Today's target is an MmcB family DNA repair protein from bacteria.

Target sequence: MNKETITTPQMELLIYDYFEKSSLVIVPKFSRLNAVRYDDDSNRGYRVENIVTHECDILSVTKNYFLREIEIKISVSDFKADFNKKHNHEGNIKQFYYAVPYYILDKIKDLVPEQAGILVAVYENEHWQLKRHKKAIDNKSATPIDEEKLNKIFRIGYLKYWFYRKRELIAL

Starting binder, a 65-residue minibinder and our first incumbent: GKLTLDEVDEQIDLLLANDEADKHYVAALEKHTGINPDTGTIEAPFEQMRQIVEDAIEAYERSQQ

Structure prediction before any mutation:
């Protein structure tokens, strides 16, 4: 029988590989906050608003400028802990997927909300690959983001790469 | 140090890109404005935002000692 278990970093890479060709950008652990400076004759300040309504495990921006969220759940207890939180809709997200390993699929598949998709990590031929078990139903209320929000997402992704790279090297 | 306008912009991005520091930024936003940033929109003048960012940086650095 299969003896391999997946880690969160392995799942993140599978998700990147799965979506990278259909995405303008993919960012892990994306913050829910967007601070936009405004400076007109009357006011100098900041407006803080969310691009998304919560922290995403992985945020993808599609080539048509829509938001795709992937939530990683590698255990049943993780899935159940977030279940009620995910019942309420997640703002401007067009497509939402859970990414789960094959060994929890049967325990959670009937608990997944109707609109949410399911991606399943399977271990075959000594490697992991990601397969779509259930297609996400589009959120028809979602709208494309503008260029300012896309540029912010790019900037954050760029900074996160160097933050993680520096932390990895210091830990050695 | 007193941050300039461009430095505040850069520090906000750095706070948001650091998985631990962004919690301090969210806490500072709520503390200074009384608004939960998860449920509300915040508008703040530059001087208030500068103070929020400076407080968040200080709180993050203190937590790393």
């Amino acid at each position: 029988m299969n003896k391999e278990t997946i880690t969160t970093p392995q799942m993140e890479l599978l998700i990147y590989d799965y979506f990278e060709k259909s995405s303008l950008v993919i960012v892990p652990k994306f913050s829910r906050l967007n601070a936009v400076r405004y400076d007109d004759d009357s006011n100098r300040g900041y407006r803080v608003e969310n691009i998304v309504t919560h922290e995403c495990d992985i945020l993808s921006v599609t080539k048509n400028y829509f938001l795709r969220e992937i939530e990683i759940k590698i255990s049943v207890s993780d899935f159940k802990a977030d279940f009620n939180k995910k019942h309420n809709h997640e703002g401007n997200i067009k497509q939402f997927y859970y990414a789960v390993p094959y060994y929890i699929l049967d325990k959670i598949k009937d608990l997944v909300p109707e609109q949410a998709g399911i991606l399943v990590a399977v271990y075959e031929n000594e490697h992991w690959q990601l397969k779509r078990h259930k297609k996400a139903i589009d959120n028809k209320s979602a709208t494309p983001i503008d260029e300012e929000k896309l540029n912010k997402i790019f900037r954050i992704g760029y900074l996160k790469y160097w933050f993680y790279r520096k932390r990895e090297l210091i830990a050695l | 140090g007193k941050l300039t306008l461009d430095e505040v912009d850069e520090q906000i991005d750095l706070l948001l890109a650091n998985d631990e520091a962004d919690k301090h930024y969210v806490a500072a936003l709520e503390k200074h404005t009384g608004i939960n940033p998860d449920t509300g929109t915040i508008e703040a003048p530059f001087e208030q935002m500068r103070q929020i960012v400076e407080d968040a940086i200080e709180a993050y650095e203190r937590s790393q000692q």

Every structure and every binding call you will hear about is computed; nothing here has been measured.

## Mutant 1: positions 16, 37 and 46

Tagged leucine 16 to threonine, proline 37 to glutamine and phenylalanine 46 to aspartate; the binder is now predicted to bind the target far less readily. The incumbent stays. In it, Leu16 on helix 1 rests against the target's Ser31, Leu33 and Ile156, while loop residue Pro37 and helix 3 residue Phe46 make backbone hydrogen bonds to target Asn50 and Arg44. The model settles on no reliable pose for the mutant, so its new contacts can't be read. Threonine is smaller and more polar than leucine, which may suit Leu33 and Ile156 poorly, but the three replacements can't be separated.

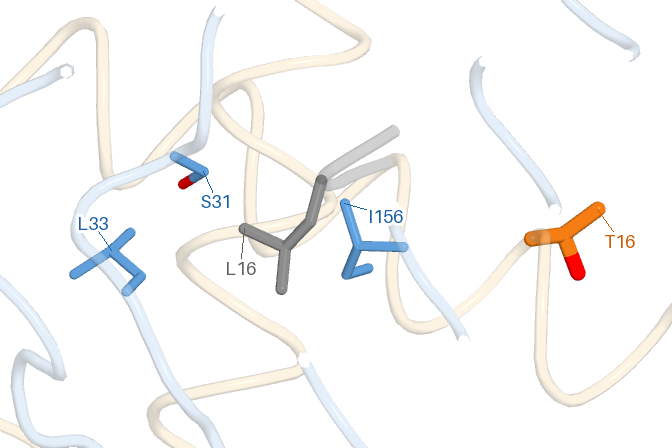
Leucine 16 to threonine, laid onto the earlier design's pose near target Ser31, Leu33 and Ile156, with the old side chain gray, the new one orange and the target's residues blue. These views use one predicted model apiece and draw its polar contacts as dashes; only those that persist from model to model count as bonds in the text.

## Mutant 2: positions 16, 38 and 46

It seems that leucine 16 to tryptophan, aspartate 38 to glutamate and phenylalanine 46 to tryptophan, placed together in the incumbent, are unfavorable to predicted binding. The incumbent stays. Trp16 keeps Leu16's neighbors and adds the target's Phe30 and Asn34. Glu38, in a loop, keeps the salt bridge to target Arg32, and Trp46 keeps the backbone bond to Arg44. Elsewhere, binder Tyr25 lets go of target Leu33. Tryptophan's bulk may crowd this patch, though that is only an inference: contacts at the edited positions are kept or gained, and they don't explain the loss.

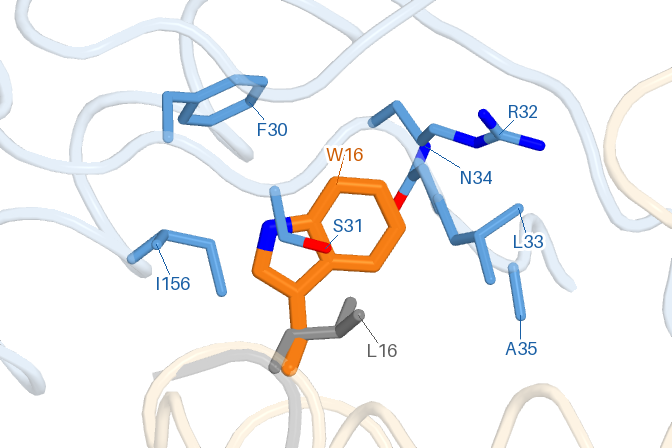
Leucine 16 to tryptophan, with target Phe30, Ser31, Arg32, Leu33, Asn34, Ala35 and Ile156.

## Mutant 3: positions 40, 42 and 44

Mutation: glycine 40 to glutamate, isoleucine 42 to valine and alanine 44 to valine. Predicted binding call: improved relative to the incumbent. All three replacements are carried forward. Positions 42 and 44 lie on the binder's strand 1, where their backbones pair with the target's Val48 and Tyr46, and both pairings survive. Val42 gives up Ile42's side-chain packing on Val48, and Glu40, in the loop before the strand, has only a marginal touch on Val48, as Gly40 did. Leu16 also loses Ser31, and Glu43 loses Arg47. The contacts don't explain the gain, and the trio shares the credit.

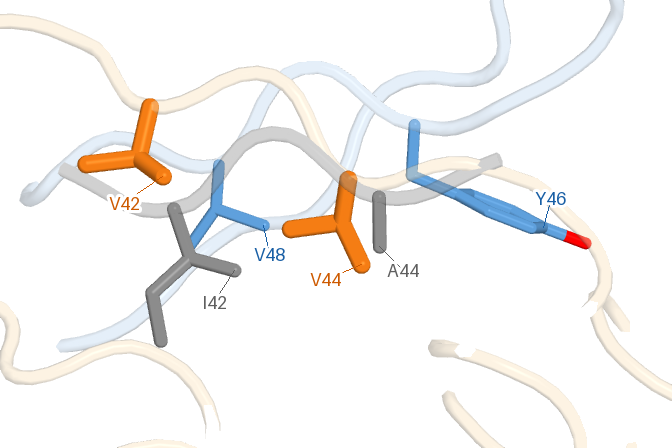
Isoleucine 42 to valine and alanine 44 to valine, beside target Tyr46 and Val48.

## Mutant 4: positions 13, 14 and 44

The interaction made by the aspartate 13 to glutamate, leucine 14 to methionine and valine 44 to histidine variant is predicted to lose a great deal of strength against the incumbent, which stays. In the incumbent, helix 1 residue Asp13 forms salt bridges with target Lys152 and Arg155, its neighbor Leu14 packs against Leu159 and Phe163, and Val44 pairs with Tyr46 through the backbone. The mutant's pose is too uncertain to show what replaces these. Glutamate keeps the negative charge and methionine stays nonpolar, so simple chemistry doesn't point to a culprit.

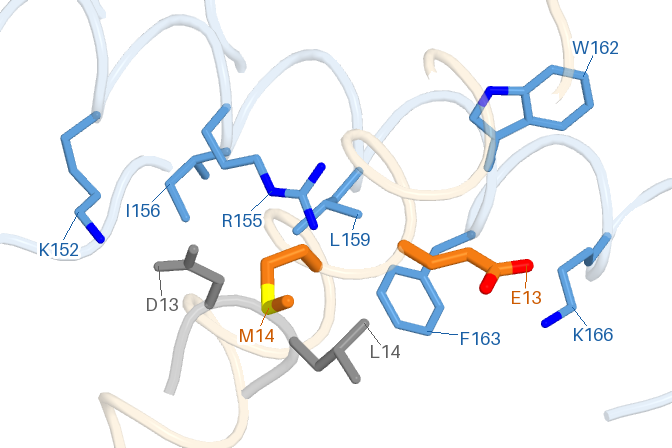
Aspartate 13 to glutamate and leucine 14 to methionine, laid onto the earlier design's pose near target Lys152, Arg155, Ile156, Leu159, Trp162, Phe163 and Lys166.

## Mutant 5: positions 14, 29 and 43

Following leucine 14 to glycine, leucine 29 to tyrosine and glutamate 43 to glutamine, predicted binding to the target is greatly reduced. The incumbent stays. Gly14 keeps only a faint touch on target Leu159 and loses Phe163. Tyr29, on helix 2, holds on to Val48 but drops Leu33, while Gln43, on strand 1, still packs on Tyr38. Glycine has no side chain to offer the nonpolar Leu159 and Phe163, which probably contributes, but the other two replacements may matter as well.

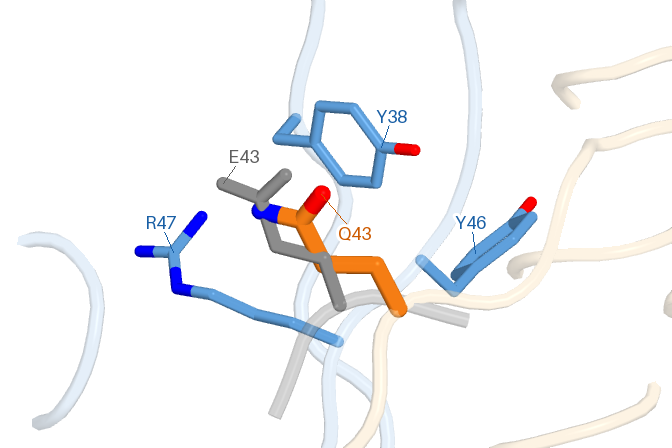
Glutamate 43 to glutamine, near target Tyr38, Tyr46 and Arg47.

## Mutant 6: position 16

With leucine 16 to valine in place, binding to the target is predicted to be much weaker than for the incumbent, which stays. This replacement comes alone, so the effect belongs to it. Val16 still packs on target Ile156, as Leu16 does, but Leu14, nearby on the same helix, loses Phe163. Valine is smaller than leucine and may fill the space less well. That is an inference, and the modest change in contacts hardly accounts for so large a drop.

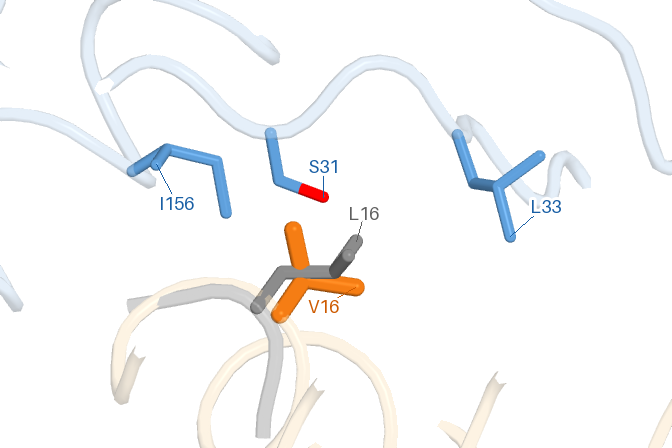
Leucine 16 to valine, with target Ser31, Leu33 and Ile156.

## Mutant 7: positions 13, 16 and 46

Tagged aspartate 13 to valine, leucine 16 to histidine and phenylalanine 46 to asparagine; the binder is now expected to bind the target far less readily. The incumbent stays. Val13 still packs on target Arg155 but loses the salt bridges to Lys152 and Arg155, though binder Glu10 picks up one with Arg155. His16 gains a side-chain hydrogen bond to the backbone of Leu33. Asn46 loses the backbone bond to Arg44. Valine carries no charge to answer the two basic residues, a likely part of the cost, though not an isolated one.

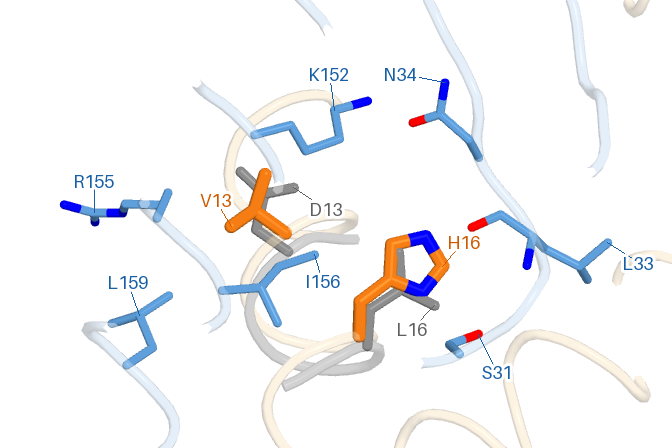
Leucine 16 to histidine and aspartate 13 to valine, near target Ser31, Leu33, Asn34, Lys152, Arg155, Ile156 and Leu159.

## Mutant 8: positions 9, 18 and 44

It seems that aspartate 9 to leucine, asparagine 18 to lysine and valine 44 to phenylalanine, placed together in the incumbent, are strongly unfavorable to predicted binding. The incumbent stays. Asp9, on helix 1, bonds to target Arg37 and Tyr46; Leu9 keeps only packing on Tyr46. Lys18, in the loop after that helix, still packs on Phe163, and Phe44 keeps its strand pairing while adding Val48. Meanwhile Leu14 and Ala17 both lose Phe163. The contacts show losses and gains together, and they don't say which replacement does the damage.

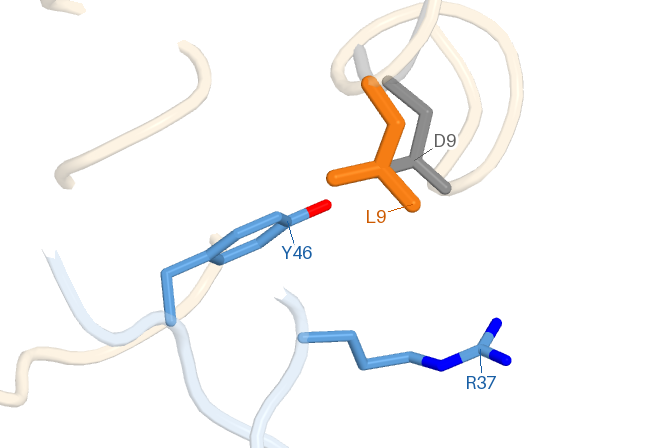
Aspartate 9 to leucine, beside target Arg37 and Tyr46.

## Mutant 9: position 19

Mutation: aspartate 19 to proline. Predicted binding call: weakened relative to the incumbent, which stays. Asp19 sits in the loop after helix 1, with a salt bridge to target Lys160, a hydrogen bond to Tyr164 and packing on Lys29. Pro19 packs on Phe163 and Tyr164 but loses both polar bonds. As the only replacement, it carries the result. Proline's side chain has no charge to offer Lys160, which probably explains much of the loss.

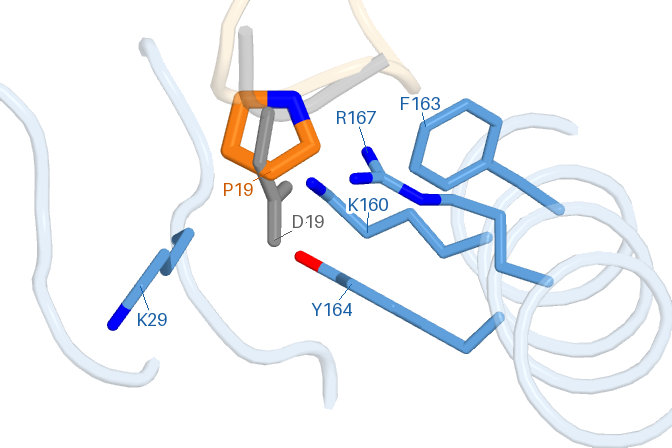
Aspartate 19 to proline, with target Lys29, Lys160, Phe163, Tyr164 and Arg167.

## Mutant 10: positions 16, 22 and 35

The interaction made by the leucine 16 to valine, aspartate 22 to tyrosine and isoleucine 35 to phenylalanine variant is predicted to gain strength over the incumbent. All three replacements are carried forward. On helix 2, Asp22 touches target Ser31 but sits close to Glu55, another negative charge. Tyr22 removes that clash, hydrogen-bonds to Glu55 and to the backbone of Arg32 and Leu33, and packs on Leu33. In the loop, Phe35 trades Val48 for Leu33. Val16 keeps Ile156 and gains a backbone bond to Ser31. Relief of like charges at position 22 is a reasonable inference. Valine 16, costly alone in mutant 6, is evidently tolerated in this company.

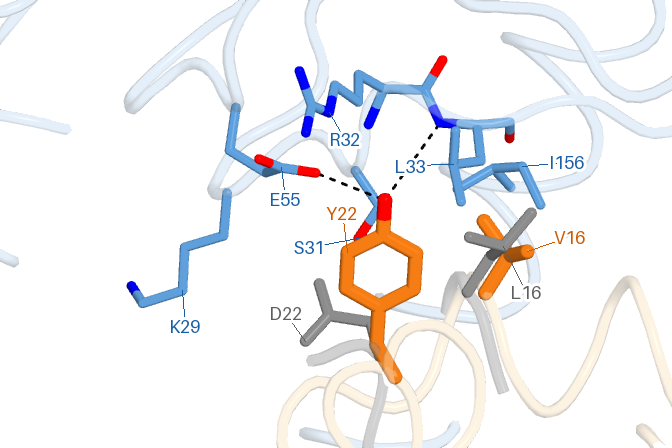
Aspartate 22 to tyrosine and leucine 16 to valine, near target Lys29, Ser31, Arg32, Leu33, Glu55 and Ile156.

## Mutant 11: position 9

Following aspartate 9 to glycine, predicted binding to the target is enhanced. The replacement is carried forward, and having come alone it earns the credit. On paper it looks like a loss: the salt bridge to target Arg37 and the side-chain bond to Tyr46 both go. In return, the backbones of Gly9 and Leu5 each hydrogen-bond to Tyr46. Those new bonds may compensate, but the contacts don't really explain a net gain.

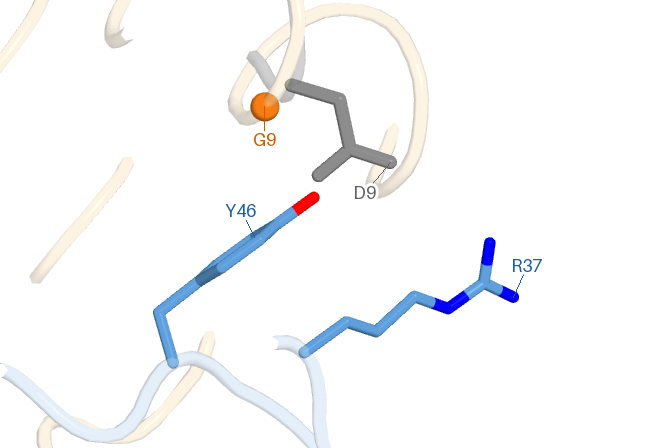
Aspartate 9 to glycine, beside target Arg37 and Tyr46.

## Mutant 12: positions 6, 19 and 26

With aspartate 6 to alanine, aspartate 19 to alanine and valine 26 to glutamate in place, binding to the target is predicted to be weaker than for the incumbent, which stays. Ala6, on helix 1, loses the salt bridge to target Arg37. Ala19 loses Lys29, Lys160 and Tyr164 altogether. Glu26, on helix 2, does gain a salt bridge to Arg32, but Tyr22 loses Glu55. Removing two negative charges that face basic residues probably costs more than the new one returns, though the shares are unknown.

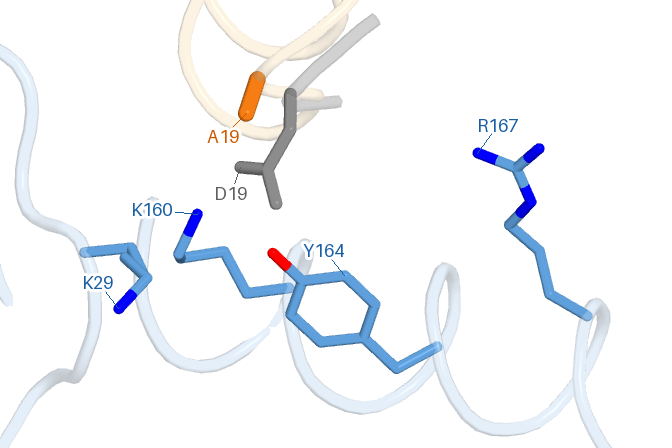
Aspartate 19 to alanine, with target Lys29, Lys160, Tyr164 and Arg167.

## Mutant 13: position 29

Tagged leucine 29 to phenylalanine; the binder is now predicted to bind the target far less readily. The incumbent stays, and this lone replacement takes the blame. Leu29, on helix 2, packs on target Val48. Phe29 packs on Val48 and Leu33, and Tyr25 gains Leu33 too, while Pro37 loses Arg32. More contact, then, yet a much poorer prediction. The larger aromatic ring may simply not fit well here, but the contacts don't show why.

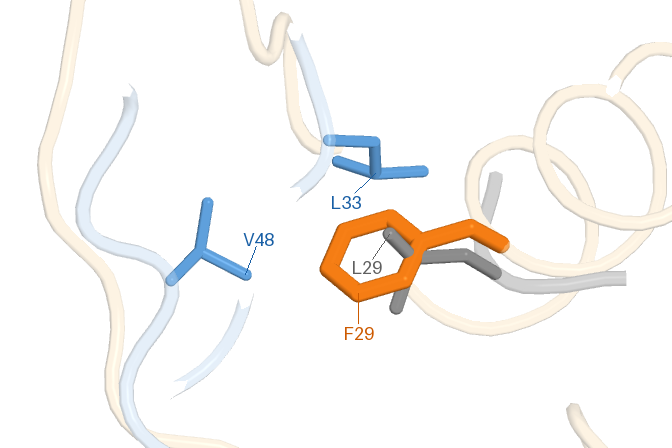
Leucine 29 to phenylalanine, near target Leu33 and Val48.

## Mutant 14: positions 5, 9 and 46

It seems that leucine 5 to tyrosine, glycine 9 to alanine and phenylalanine 46 to methionine, placed together in the incumbent, are unfavorable to predicted binding. The incumbent stays. Leu5, near the start of helix 1, packs across target Arg37, Asp39, Arg44, Gly45 and Tyr46; Tyr5 keeps only Arg44 and loses the backbone bond to Tyr46. Ala9 keeps its own backbone bond, and Met46 gains packing on Arg37, Gly45 and Tyr46. The bulkier, more polar tyrosine seems a poor stand-in for leucine, though the evidence is shared among three replacements.

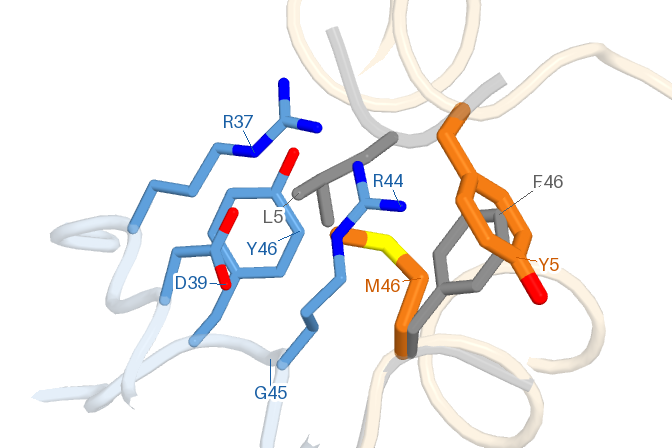
Leucine 5 to tyrosine and phenylalanine 46 to methionine, with target Arg37, Asp39, Arg44, Gly45 and Tyr46.

## Mutant 15: positions 8, 12 and 20

Mutation: valine 8 to phenylalanine, isoleucine 12 to valine and glutamate 20 to lysine. Predicted binding call: greatly weakened relative to the incumbent, which stays. Val8 and Ile12, on helix 1, pack on target Tyr46, and Ile12 also on Ala35. Phe8 and Val12 only graze those residues. Lys20, in the loop, comes near Arg167, where Glu20 had no steady contact. Two positive charges repel, which may add to the lost packing, but the trio can't be untangled.

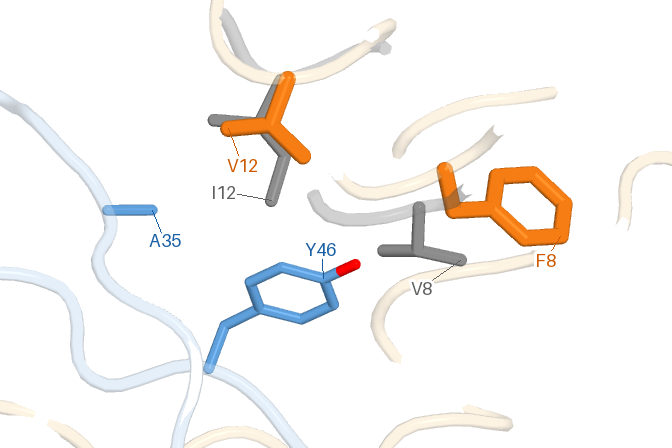
Isoleucine 12 to valine and valine 8 to phenylalanine, beside target Ala35 and Tyr46.

## Mutant 16: positions 20, 35 and 46

The interaction made by the glutamate 20 to phenylalanine, phenylalanine 35 to tyrosine and phenylalanine 46 to aspartate variant is predicted to lose strength against the incumbent, which stays. Phe20 finds target Phe163 and Arg167. Tyr35 hydrogen-bonds to Arg32 and Asn50 but drops Val48. Asp46 keeps its backbone bond and adds salt bridges to Arg37 and Arg44, while Leu5 loses its packing on those same arginines and its backbone bond to Tyr46. The new charge pairs may come at Leu5's expense.

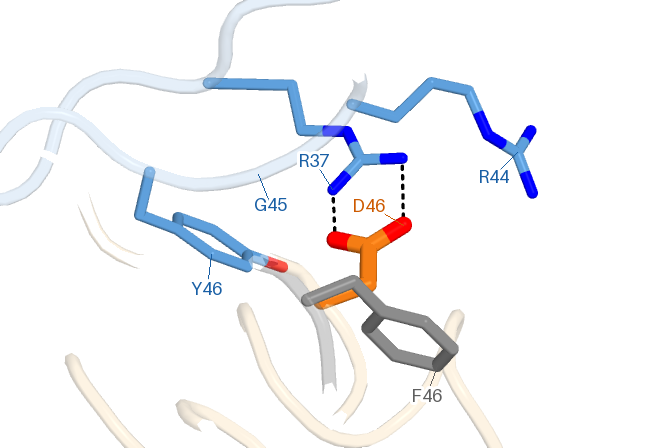
Phenylalanine 46 to aspartate, near target Arg37, Arg44, Gly45 and Tyr46.

## Mutant 17: positions 5, 20 and 44

Following leucine 5 to methionine, glutamate 20 to lysine and valine 44 to alanine, predicted binding to the target is reduced. The incumbent stays. Met5 keeps most of Leu5's contacts, losing only target Asp39. Lys20 packs on Arg167, again setting positive beside positive, a plausible handicap. Ala44, a return to the starting residue, keeps its backbone pairing with Tyr46. Further off, Phe35 loses Val48 and Pro37 loses Arg32 and Asn50. No single replacement can be blamed.

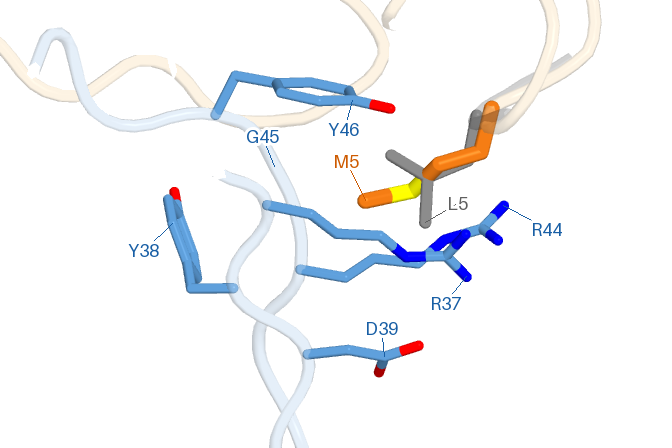
Leucine 5 to methionine, with target Arg37, Tyr38, Asp39, Arg44, Gly45 and Tyr46.

## Mutant 18: positions 12, 16 and 46

With isoleucine 12 to serine, valine 16 to methionine and phenylalanine 46 to tyrosine in place, binding to the target is predicted to be about the same as for the incumbent, which stays. Ser12 loses target Tyr46 and only brushes Ala35. Met16 keeps the backbone bond to Ser31 but swaps Ile156 for Leu33. Tyr46 keeps everything Phe46 had, as befits a similar aromatic ring. Losses and gains may roughly cancel, but that is a guess.

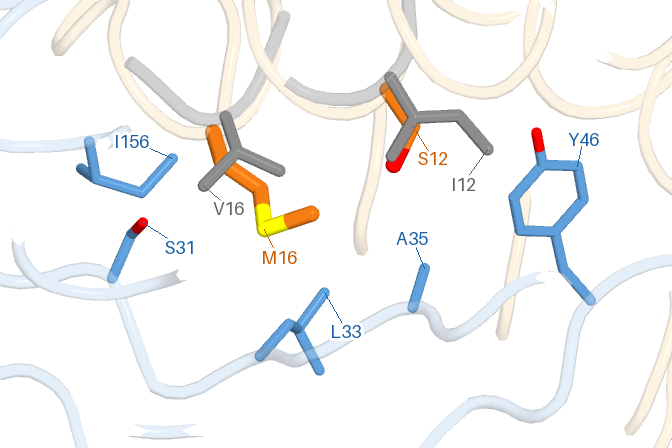
Valine 16 to methionine and isoleucine 12 to serine, near target Ser31, Leu33, Ala35, Tyr46 and Ile156.

## Mutant 19: positions 5, 22 and 40

Tagged leucine 5 to proline, tyrosine 22 to aspartate and glutamate 40 to glutamine; the binder is now predicted to bind the target far less readily. The incumbent stays. Pro5 keeps its backbone bond to target Tyr46 but loses all of Leu5's packing. Asp22 barely reaches Ser31, giving up Leu33 and Glu55. Gln40 gains a backbone pairing with Asn50. Restoring a negative charge near Glu55 is probably unhelpful, and so is the lost packing at position 5, in unknown proportion.

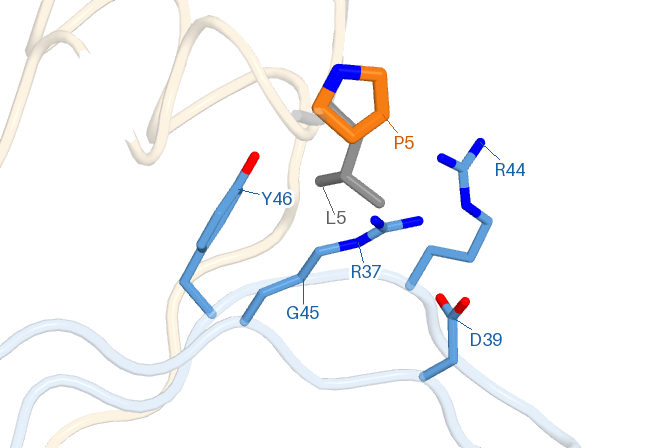
Leucine 5 to proline, beside target Arg37, Asp39, Arg44, Gly45 and Tyr46.

## The last incumbent

The best design overall is the one from mutant 11, predicted to bind far better than the start. It carries glycine 9, valine 16, tyrosine 22, phenylalanine 35, glutamate 40, valine 42 and valine 44.

Final binder: GKLTLDEVGEQIDLLVANDEAYKHYVAALEKHTGFNPDTETVEVPFEQMRQIVEDAIEAYERSQQ

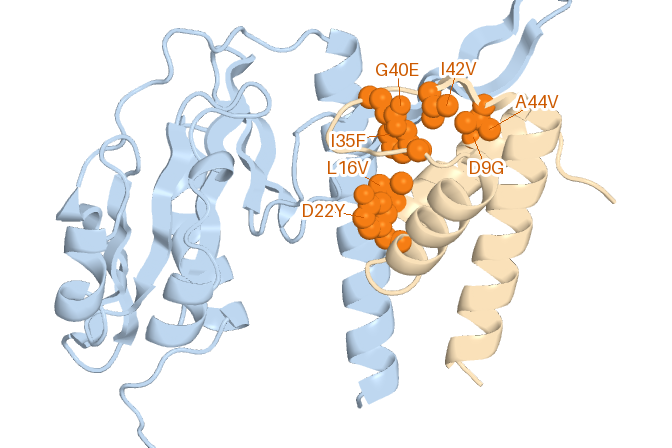
The whole final complex, with the target pale blue, the binder pale orange and the side chains that differ from the start as orange spheres.

## What this target wants from a binder

The predictions favor a binder that pairs its strand with the target's at Tyr46 and Val48. Valines at 42 and 44 serve there; histidine, phenylalanine and alanine at 44 all appear in weaker mutants, though never alone.

Along helix 1, they favor leucine at 5 and 14, for packing, and aspartate at 13, facing Lys152 and Arg155. Glycine at 9 is the clearest gain, since it was tested alone. Position 16 depends on its surroundings: valine hurts by itself, yet sits in the best design beside tyrosine 22 and phenylalanine 35. Position 12 is less clear, because serine was tolerated in company.

Aspartate 19 deserves keeping, to answer Lys160 and Tyr164: proline alone weakens the prediction, and alanine does so in company. Leucine 29 also looks worth keeping, as phenylalanine alone is costly and tyrosine fares badly in company. At 22, near Glu55, tyrosine looks better than aspartate, though both comparisons involve other replacements. At 46, phenylalanine remains the safest choice, and tyrosine appears tolerated.

What to avoid, then, is a negative charge near Glu55, a positive one near Arg167, and the loss of acidic residues that face the target's lysines and arginines. Position 9 is the exception to that last point, and a reminder that counting contacts is not enough: several mutants gain contacts and are still predicted to bind less well.